The target is an archaeal acylphosphatase, with this sequence: MKKAIRLFIQGTVQGIFFRQFIKEHAEKNKVAGFLRNLEDGRVEIFLEGNTENVDAMAAVCRRGPSHSNIRNVEEKPERLQDFKEFKIFNF

The starting nanobody, numbered sequentially along its chain, is: EVQLLESGGGEVQPGGSLRLSCAASGFTISSYVMSWYRQAPGKQREWVSTIEEGGGTYYAESVKGRFTISRDNAKNTLYLQMSSLRAEDTAVYYCAKVELNPYNVLYDVSSWGQGTLVTVKP

Here is the predicted structure of the unmutated complex.
């Protein structure tokens, strides 16, 4: 059973340590999708894969690495997009 | 030498359609992430759409449902099909080659085209 979700995260989330943390865990959890920085300082993260893996990855995103300050996480359900890997874009 | 040459811009009425093309040379477009960006007068350049090596596509919220990115690998050409055009879509549209920077873990623009102007009449 697969699912997709979209997260919007406020906090100390636009640095390389956060990006590395998210990419490593997305790969370990077999979750595809993307991360991108938003102009307002948030990050947008799309997660897609097996439901248990997406749920585990969402929990990772909410916790963040030990040096991040996660202030708010908004989650929305999404349709599957059939992404093949997890990429971080500088849009 | 990497070159990106956009074409297909022009004037169009609200609700109209245009197809932009970007002829690439010096590299194979299917081996890279490719993007469209746009810049309206007085504004920062903004991301519009991306197609990745495997064919997955991404769209800015403002264009989702109205624009379609695609490519023809035999012609080494990237496309942006624009429909339901609005005044706020008026901008210079840029083709971009995108590459992974392994040091900062970002896919970022490595080469820009010169742009093609799209004007949606008020």
């Amino acid at each position: 059973m697969k699912k997709a979700i979209r997260l919007f995260i406020q906090g100390t989330v636009q640095g390389i340590f956060f990006r590395q943390f998210i990419k490593e865990h997305a790969e370990k959890n077999k979750v595809a999708g993307f991360l991108r920085n938003l102009e307002d300082g948030r990050v947008e993260i799309f997660l897609e894969g097996n439901t248990e893996n997406v749920d585990a990855m969402a929990a990772v995103c909410r916790r963040g690495p030990s040096h991040s300050n996660i202030r708010n996480v908004e989650e929305k359900p999404e349709r599957l997009q059939d992404f093949k890997e997890f990429k971080i874009f500088n849009f | 030498e990497v070159q990106l040459l956009e074409s297909g811009g022009g004037e169009v009425q609200p609700g109209g359609s245009l197809r932009l093309s970007c002829a690439a040379s010096g590299f194979t477009i299917s081996s890279y992430v490719m993007s469209w960006y746009r810049q309206a007068p007085g504004k920062q350049r903004e991301w519009v759409s991306t197609i990745e090596e495997g064919g997955g596509t991404y769209y800015a919220e403002s264009v989702k449902g109205r624009f379609t990115i695609s490519r023809d690998n035999a012609k080494n050409t990237l496309y942006l099909q624009m429909s339901s055009l609005r005044a706020e879509d008026t901008a210079v549209y840029y083709c971009a080659k995108v590459e992974l920077n392994p040091y900062n873990v970002l896919y970022d623009v490595s080469s820009w085209g010169q742009g093609t102007l799209v004007t949606v009449k008020p």

All structures and binding outcomes here are predictions drawn from a modelled interface, and none is measured.

## Variant 1: V33F and L106Y

With V33F in CDR1 and L106Y in CDR3, the nanobody is predicted to bind far more weakly than the start, which remains the working design. Binder V33 originally grazes target K87 and F89, while L106 rests against target R19, I88 and N90. The variant cannot be placed reliably on the target. The larger aromatic side chains may crowd the interface, but their effects cannot be separated.

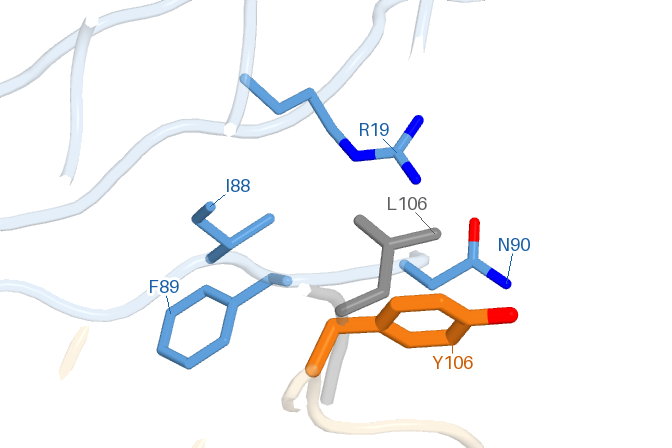
L106Y is shown with target R19, I88, F89 and N90, with the old side chain in gray, the new one in orange and target residues in blue. Each close-up shows one of several predicted models, with close polar atoms joined by dashes; only those that persist from model to model count as bonds in the text.

## Variant 2: Y58T and L106G

Pairing Y58T in CDR2 with L106G gives much weaker predicted binding, and the pair is dropped. In the working design, Y58 lies against an aromatic patch formed by target F34, F83 and F89. Threonine has less reach, and glycine removes the leucine side chain altogether. Lost nonpolar packing is a plausible cause, although the model offers no dependable arrangement to inspect.

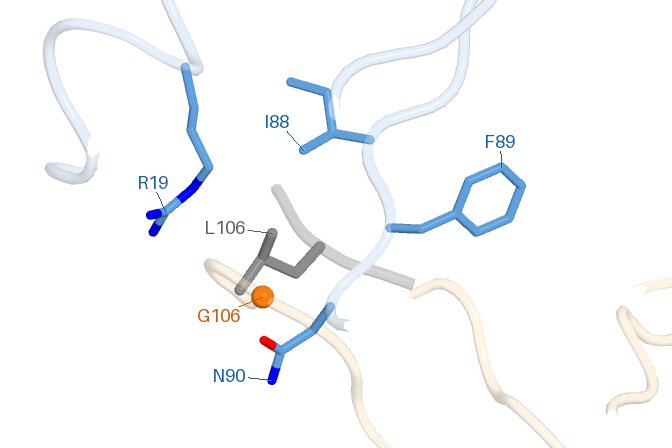
L106G is shown with target R19, I88, F89 and N90, with the variant laid onto the earlier design's pose.

## Variant 3: L106Q and Y107F

The CDR3 replacements L106Q and Y107F are together predicted to weaken binding greatly, so neither is kept. Binder Y107 normally lies against target K87 and F89, and its backbone hydrogen bonds to that of target I88 and N90. Phenylalanine keeps the ring but lacks the hydroxyl, while glutamine brings a polar amide into the leucine's packing site. Either could contribute, and the variant's position on the target is uncertain.

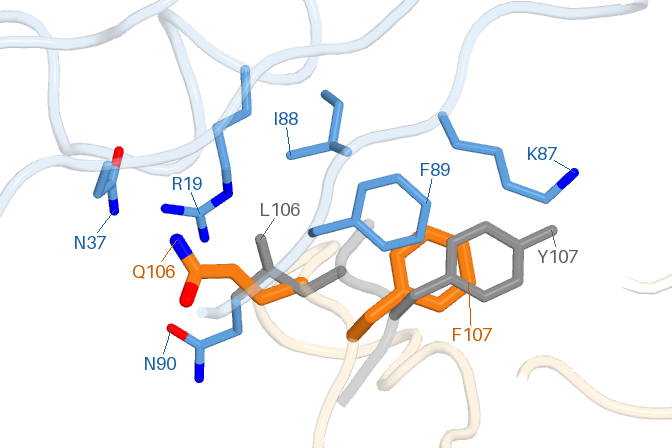
Y107F and L106Q are superimposed on the earlier pose, beside target R19, N37, K87, I88, F89 and N90.

## Variant 4: L106Y and Y107F

A variant carrying L106Y and Y107F is predicted to bind more weakly, and the working design stands. Again no trustworthy pose emerges. The loss is milder than with L106Q and Y107F, which suggests that tyrosine substitutes better than glutamine for leucine's packing against target R19, I88 and N90.

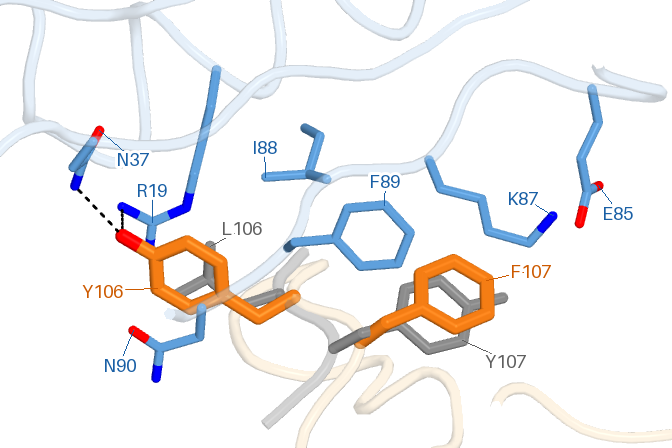
L106Y and Y107F appear with target R19, N37, E85, K87, I88, F89 and N90.

## Variant 5: L100Y

With L100Y in CDR3, the nanobody is predicted to bind more tightly, and this variant becomes the working design. The leucine has no consistent target contact, whereas the tyrosine just reaches K23 on a target helix. An aromatic ring can lie favorably along a lysine side chain, although so light a contact may not explain the whole gain.

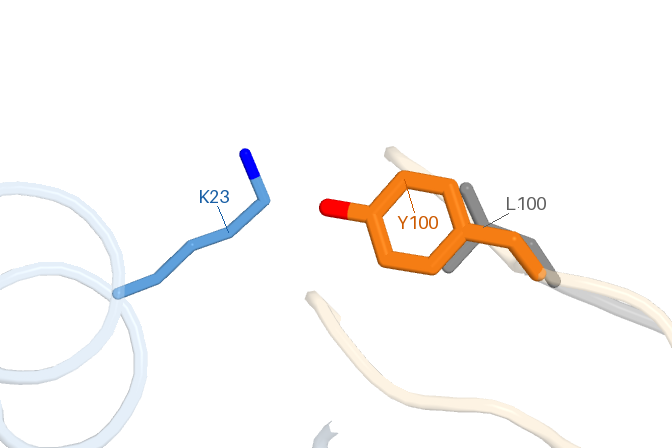
L100Y is shown with target K23.

## Variant 6: V105A

V105A in CDR3 weakens predicted binding and is not retained. In the current working design, V105 nestles against the target's helical residues I16, R19 and Q20, but alanine only brushes target Q20 and I88. Valine's branched side chain probably fills space that a methyl group cannot. A new contact between binder Y58 and target F91 does not appear to compensate.

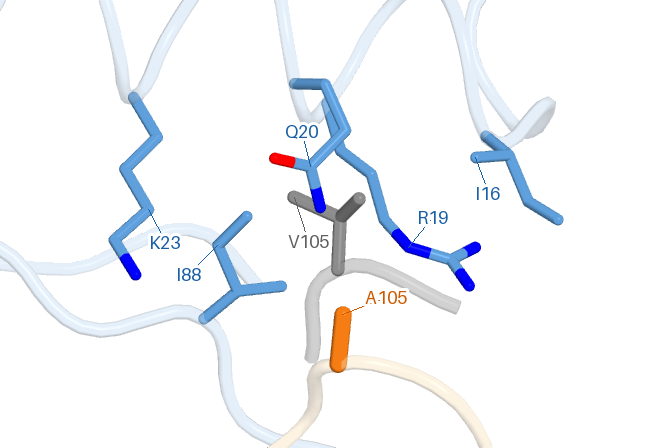
V105A is shown among target I16, R19, Q20, K23 and I88.

## Variant 7: V105G

The V105G variant is predicted to bind far more weakly, so valine stays. Glycine gives up the packing on target I16, R19 and Q20 for a faint touch on K23. Elsewhere, binder Y37 meets target F91, and binder E61 and K64 form salt bridges with target K76 and E78, respectively, perhaps reflecting a shifted pose. The decline from valine through alanine to glycine points to a need for nonpolar bulk, and glycine may also loosen the loop.

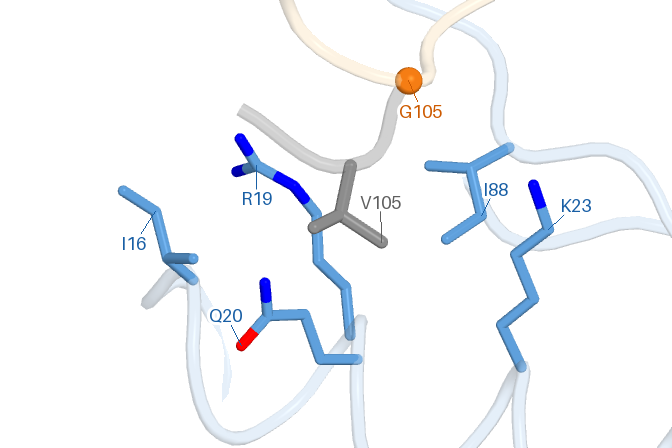
V105G is shown among target I16, R19, Q20, K23 and I88.

## Variant 8: Y107R

Predicted binding falls sharply with Y107R, which is discarded. The tyrosine ring lies against target K87 and F89, whereas the arginine variant has no reliable placement. Arginine would remove that ring and bring a positive charge near the target lysine, both plausible penalties. Although the hydrogen bonds at this position come from the backbone, the side chain evidently matters too.

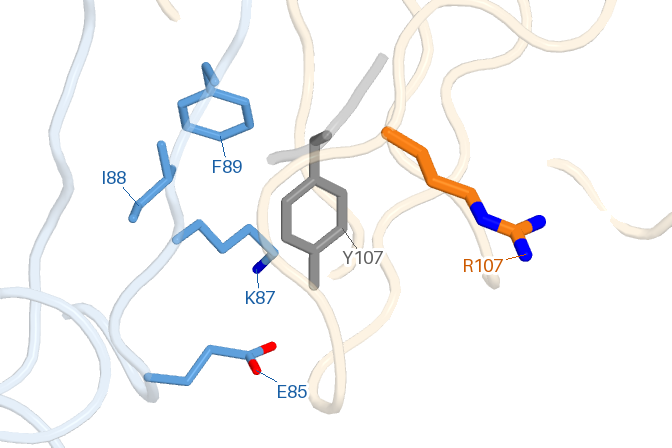
Y107R is overlaid on the earlier pose, with target E85, K87, I88 and F89.

## Variant 9: D108N

With D108N in CDR3, the nanobody is expected to bind more weakly, and aspartate is retained. Binder D108 both hydrogen bonds to target N90 and packs against it, while asparagine preserves only the hydrogen bond. Since the side chains are similar in size, the charge or the geometry of the carboxylate may favor the closer fit.

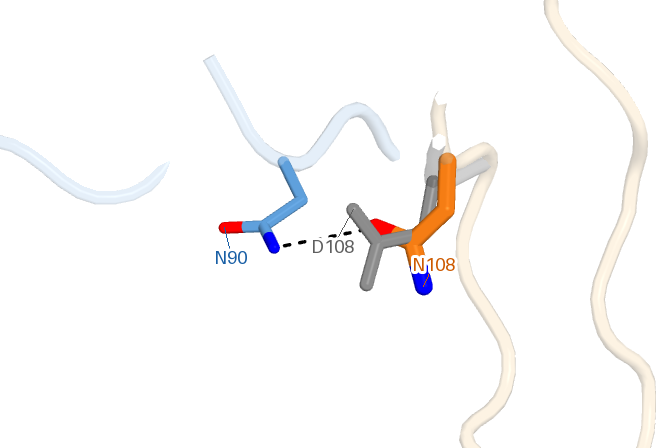
D108N is shown with target N90.

## Variant 10: N104E and Y107Q

Combining N104E and Y107Q in CDR3 makes predicted binding much weaker, leaving the working design unchanged. Binder N104 ordinarily makes a backbone hydrogen bond with target R19, but the variant's pose is too uncertain to assign contacts. Losing the Y107 ring from target K87 and F89 would fit the Y107R result, though N104E may share responsibility.

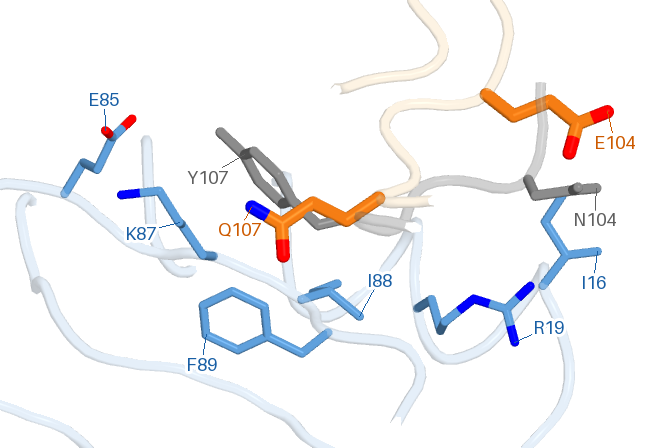
Y107Q and N104E are placed on the earlier pose, with target I16, R19, E85, K87, I88 and F89.

## Variant 11: Y100D

The Y100D variant is predicted to bind more weakly and is set aside. Tyrosine's light contact with target K23 disappears, and aspartate finds no stable partner. Its charge could in principle attract the lysine, but the side chain may be too short. With leucine also ranking below tyrosine, reach or aromatic character seems to be what counts here.

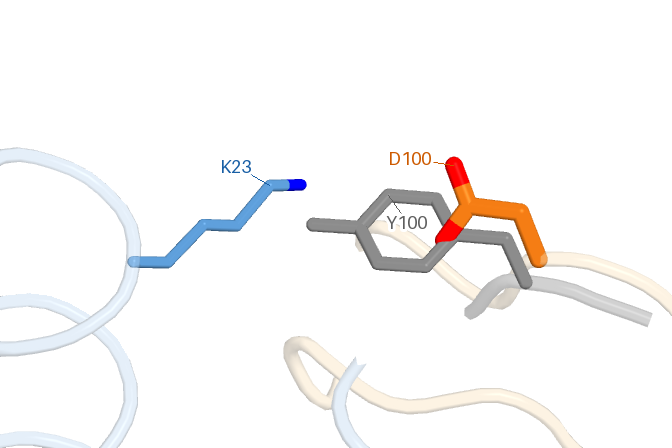
Y100D is shown with target K23.

## Variant 12: E53S and L106Y

Weaker binding is predicted when E53S in CDR2 accompanies L106Y, and neither is carried forward. Serine loses the salt bridge from binder E53 to target K87, while also removing a negative charge from beside target E85. Binder Y106 maintains the packing on target R19, I88 and N90 and adds F89. The lost salt bridge may matter, but every variant containing L106Y fares worse, so the loss cannot be assigned to E53S alone.

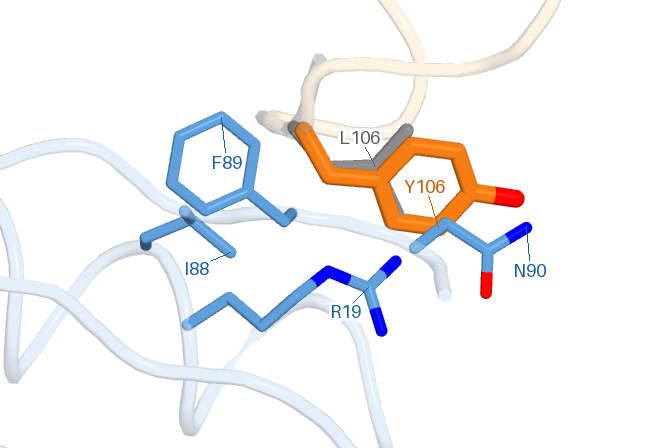
L106Y appears beside target R19, I88, F89 and N90.

## Variant 13: N104K

N104K is predicted to make the nanobody bind more tightly, and it joins L100Y in the working design. Lysine keeps the backbone hydrogen bond with target R19 and adds no new contact, while binder T50 loses its packing against target F91. The contacts do not explain this improvement.

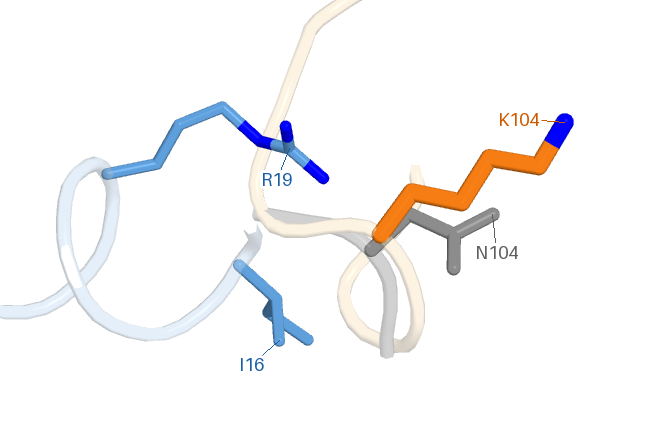
N104K is shown with target I16 and R19.

## Variant 14: G56A

G56A in CDR2 leaves predicted binding essentially unchanged and is not adopted. Glycine has no lasting target contact, whereas alanine's methyl group meets target F83. Binder T50 also regains target F91, and binder V105 adds a backbone hydrogen bond with target R19. There appears to be room for the methyl group, but the added contacts bring no clear benefit.

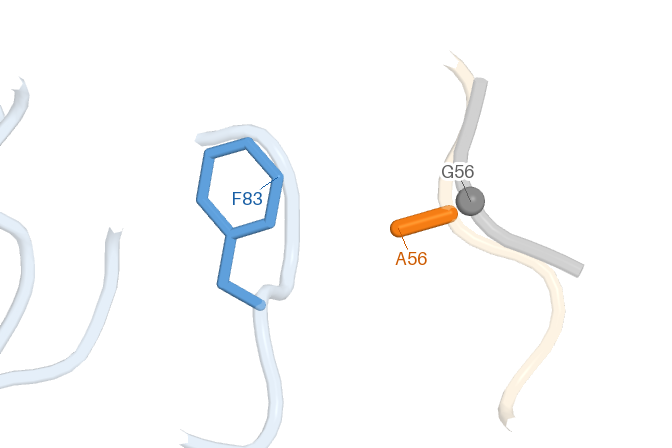
G56A is shown with target F83.

## Variant 15: G56A and Y58I

With G56A and Y58I together, the nanobody is predicted to bind more tightly, and both enter the working design. Binder A56 again meets target F83, and T50 recovers its contact with target F91. Isoleucine preserves tyrosine's packing against target F34, F83 and F89 and extends it to F91, so a branched hydrocarbon may fit this phenylalanine cluster better than a flat ring with a hydroxyl. Comparison with G56A alone points to Y58I as the source of the gain, although whether it needs A56 is untested.

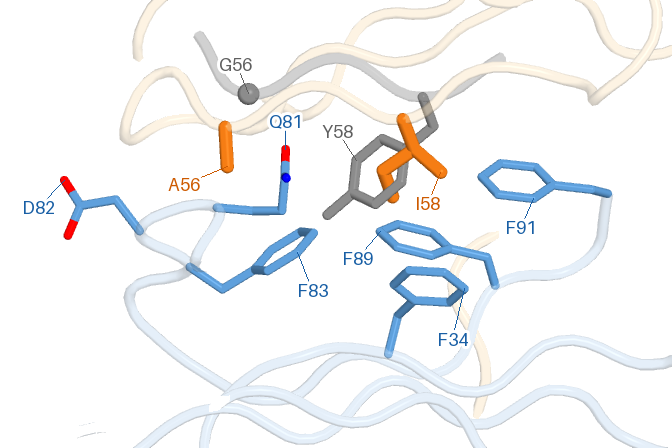
Y58I and G56A appear with target F34, Q81, D82, F83, F89 and F91.

## Variant 16: K104E and Y107L

The pair K104E and Y107L gives far weaker predicted binding and is not kept. Binder E104 retains the backbone hydrogen bond with target R19 and adds a salt bridge to it. Binder L107 still lies against target K87 and F89, with its backbone bonds to target I88 and N90 intact. These contacts do not account for the loss. It agrees with the other variants lacking a ring at 107, but removing the favored K104 may also contribute.

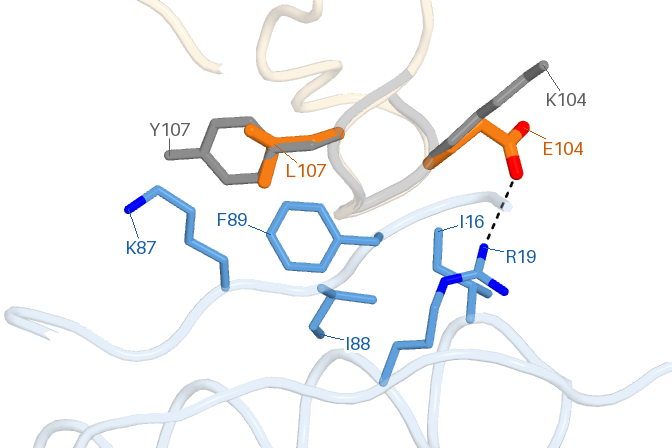
Y107L and K104E appear with target I16, R19, K87, I88 and F89.

## The resulting design and the target's preferences

The best design overall is variant 15, which carries G56A, Y58I, L100Y and N104K and is predicted to bind far more tightly than the start, with a confidently modelled interface. Its sequence is: EVQLLESGGGEVQPGGSLRLSCAASGFTISSYVMSWYRQAPGKQREWVSTIEEGGATIYAESVKGRFTISRDNAKNTLYLQMSSLRAEDTAVYYCAKVEYNPYKVLYDVSSWGQGTLVTVKP

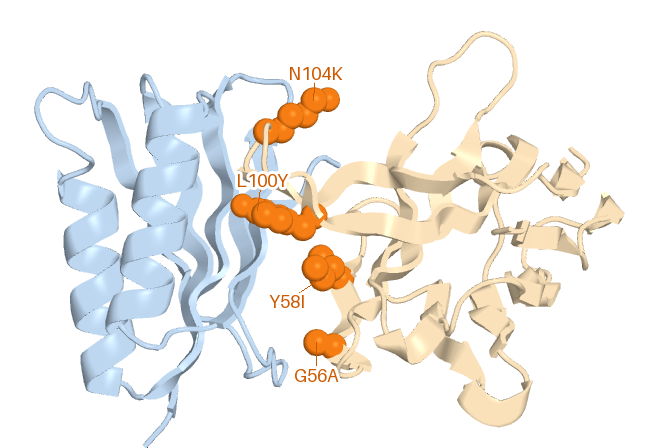
The whole final complex is shown with the target in pale blue, the binder in pale orange and the side chains that differ from the start as orange spheres.

The predictions favor a CDR3 that pairs its backbone with target I88 and N90 and packs closely on either side. In the binder, this means valine at 105 against the target helix, leucine at 106, and tyrosine at 107 against target K87 and F89, although 106 is only ever varied alongside another position. Aspartate is preferred to asparagine at 108, facing target N90, and tyrosine at 100 reaches target K23. Lysine is favored at 104 for reasons the contacts leave open.

The target's cluster of F34, F83, F89 and F91 appears to suit compact nonpolar side chains, namely isoleucine at binder position 58 with alanine at 56, supported by binder W47 and T50. Nearby, binder E52 and E53 form salt bridges with target K87, and binder V33 rests against target K87 and F89, though none of these is tested alone.

The predictions argue against shrinking binder residue 105, placing aspartate at 100 or putting an amide at 108, and every variant that replaces L106 or Y107 ranks lower. The losses are consistently large when 107 has no aromatic ring, even where its backbone hydrogen bonds survive and a new salt bridge forms nearby.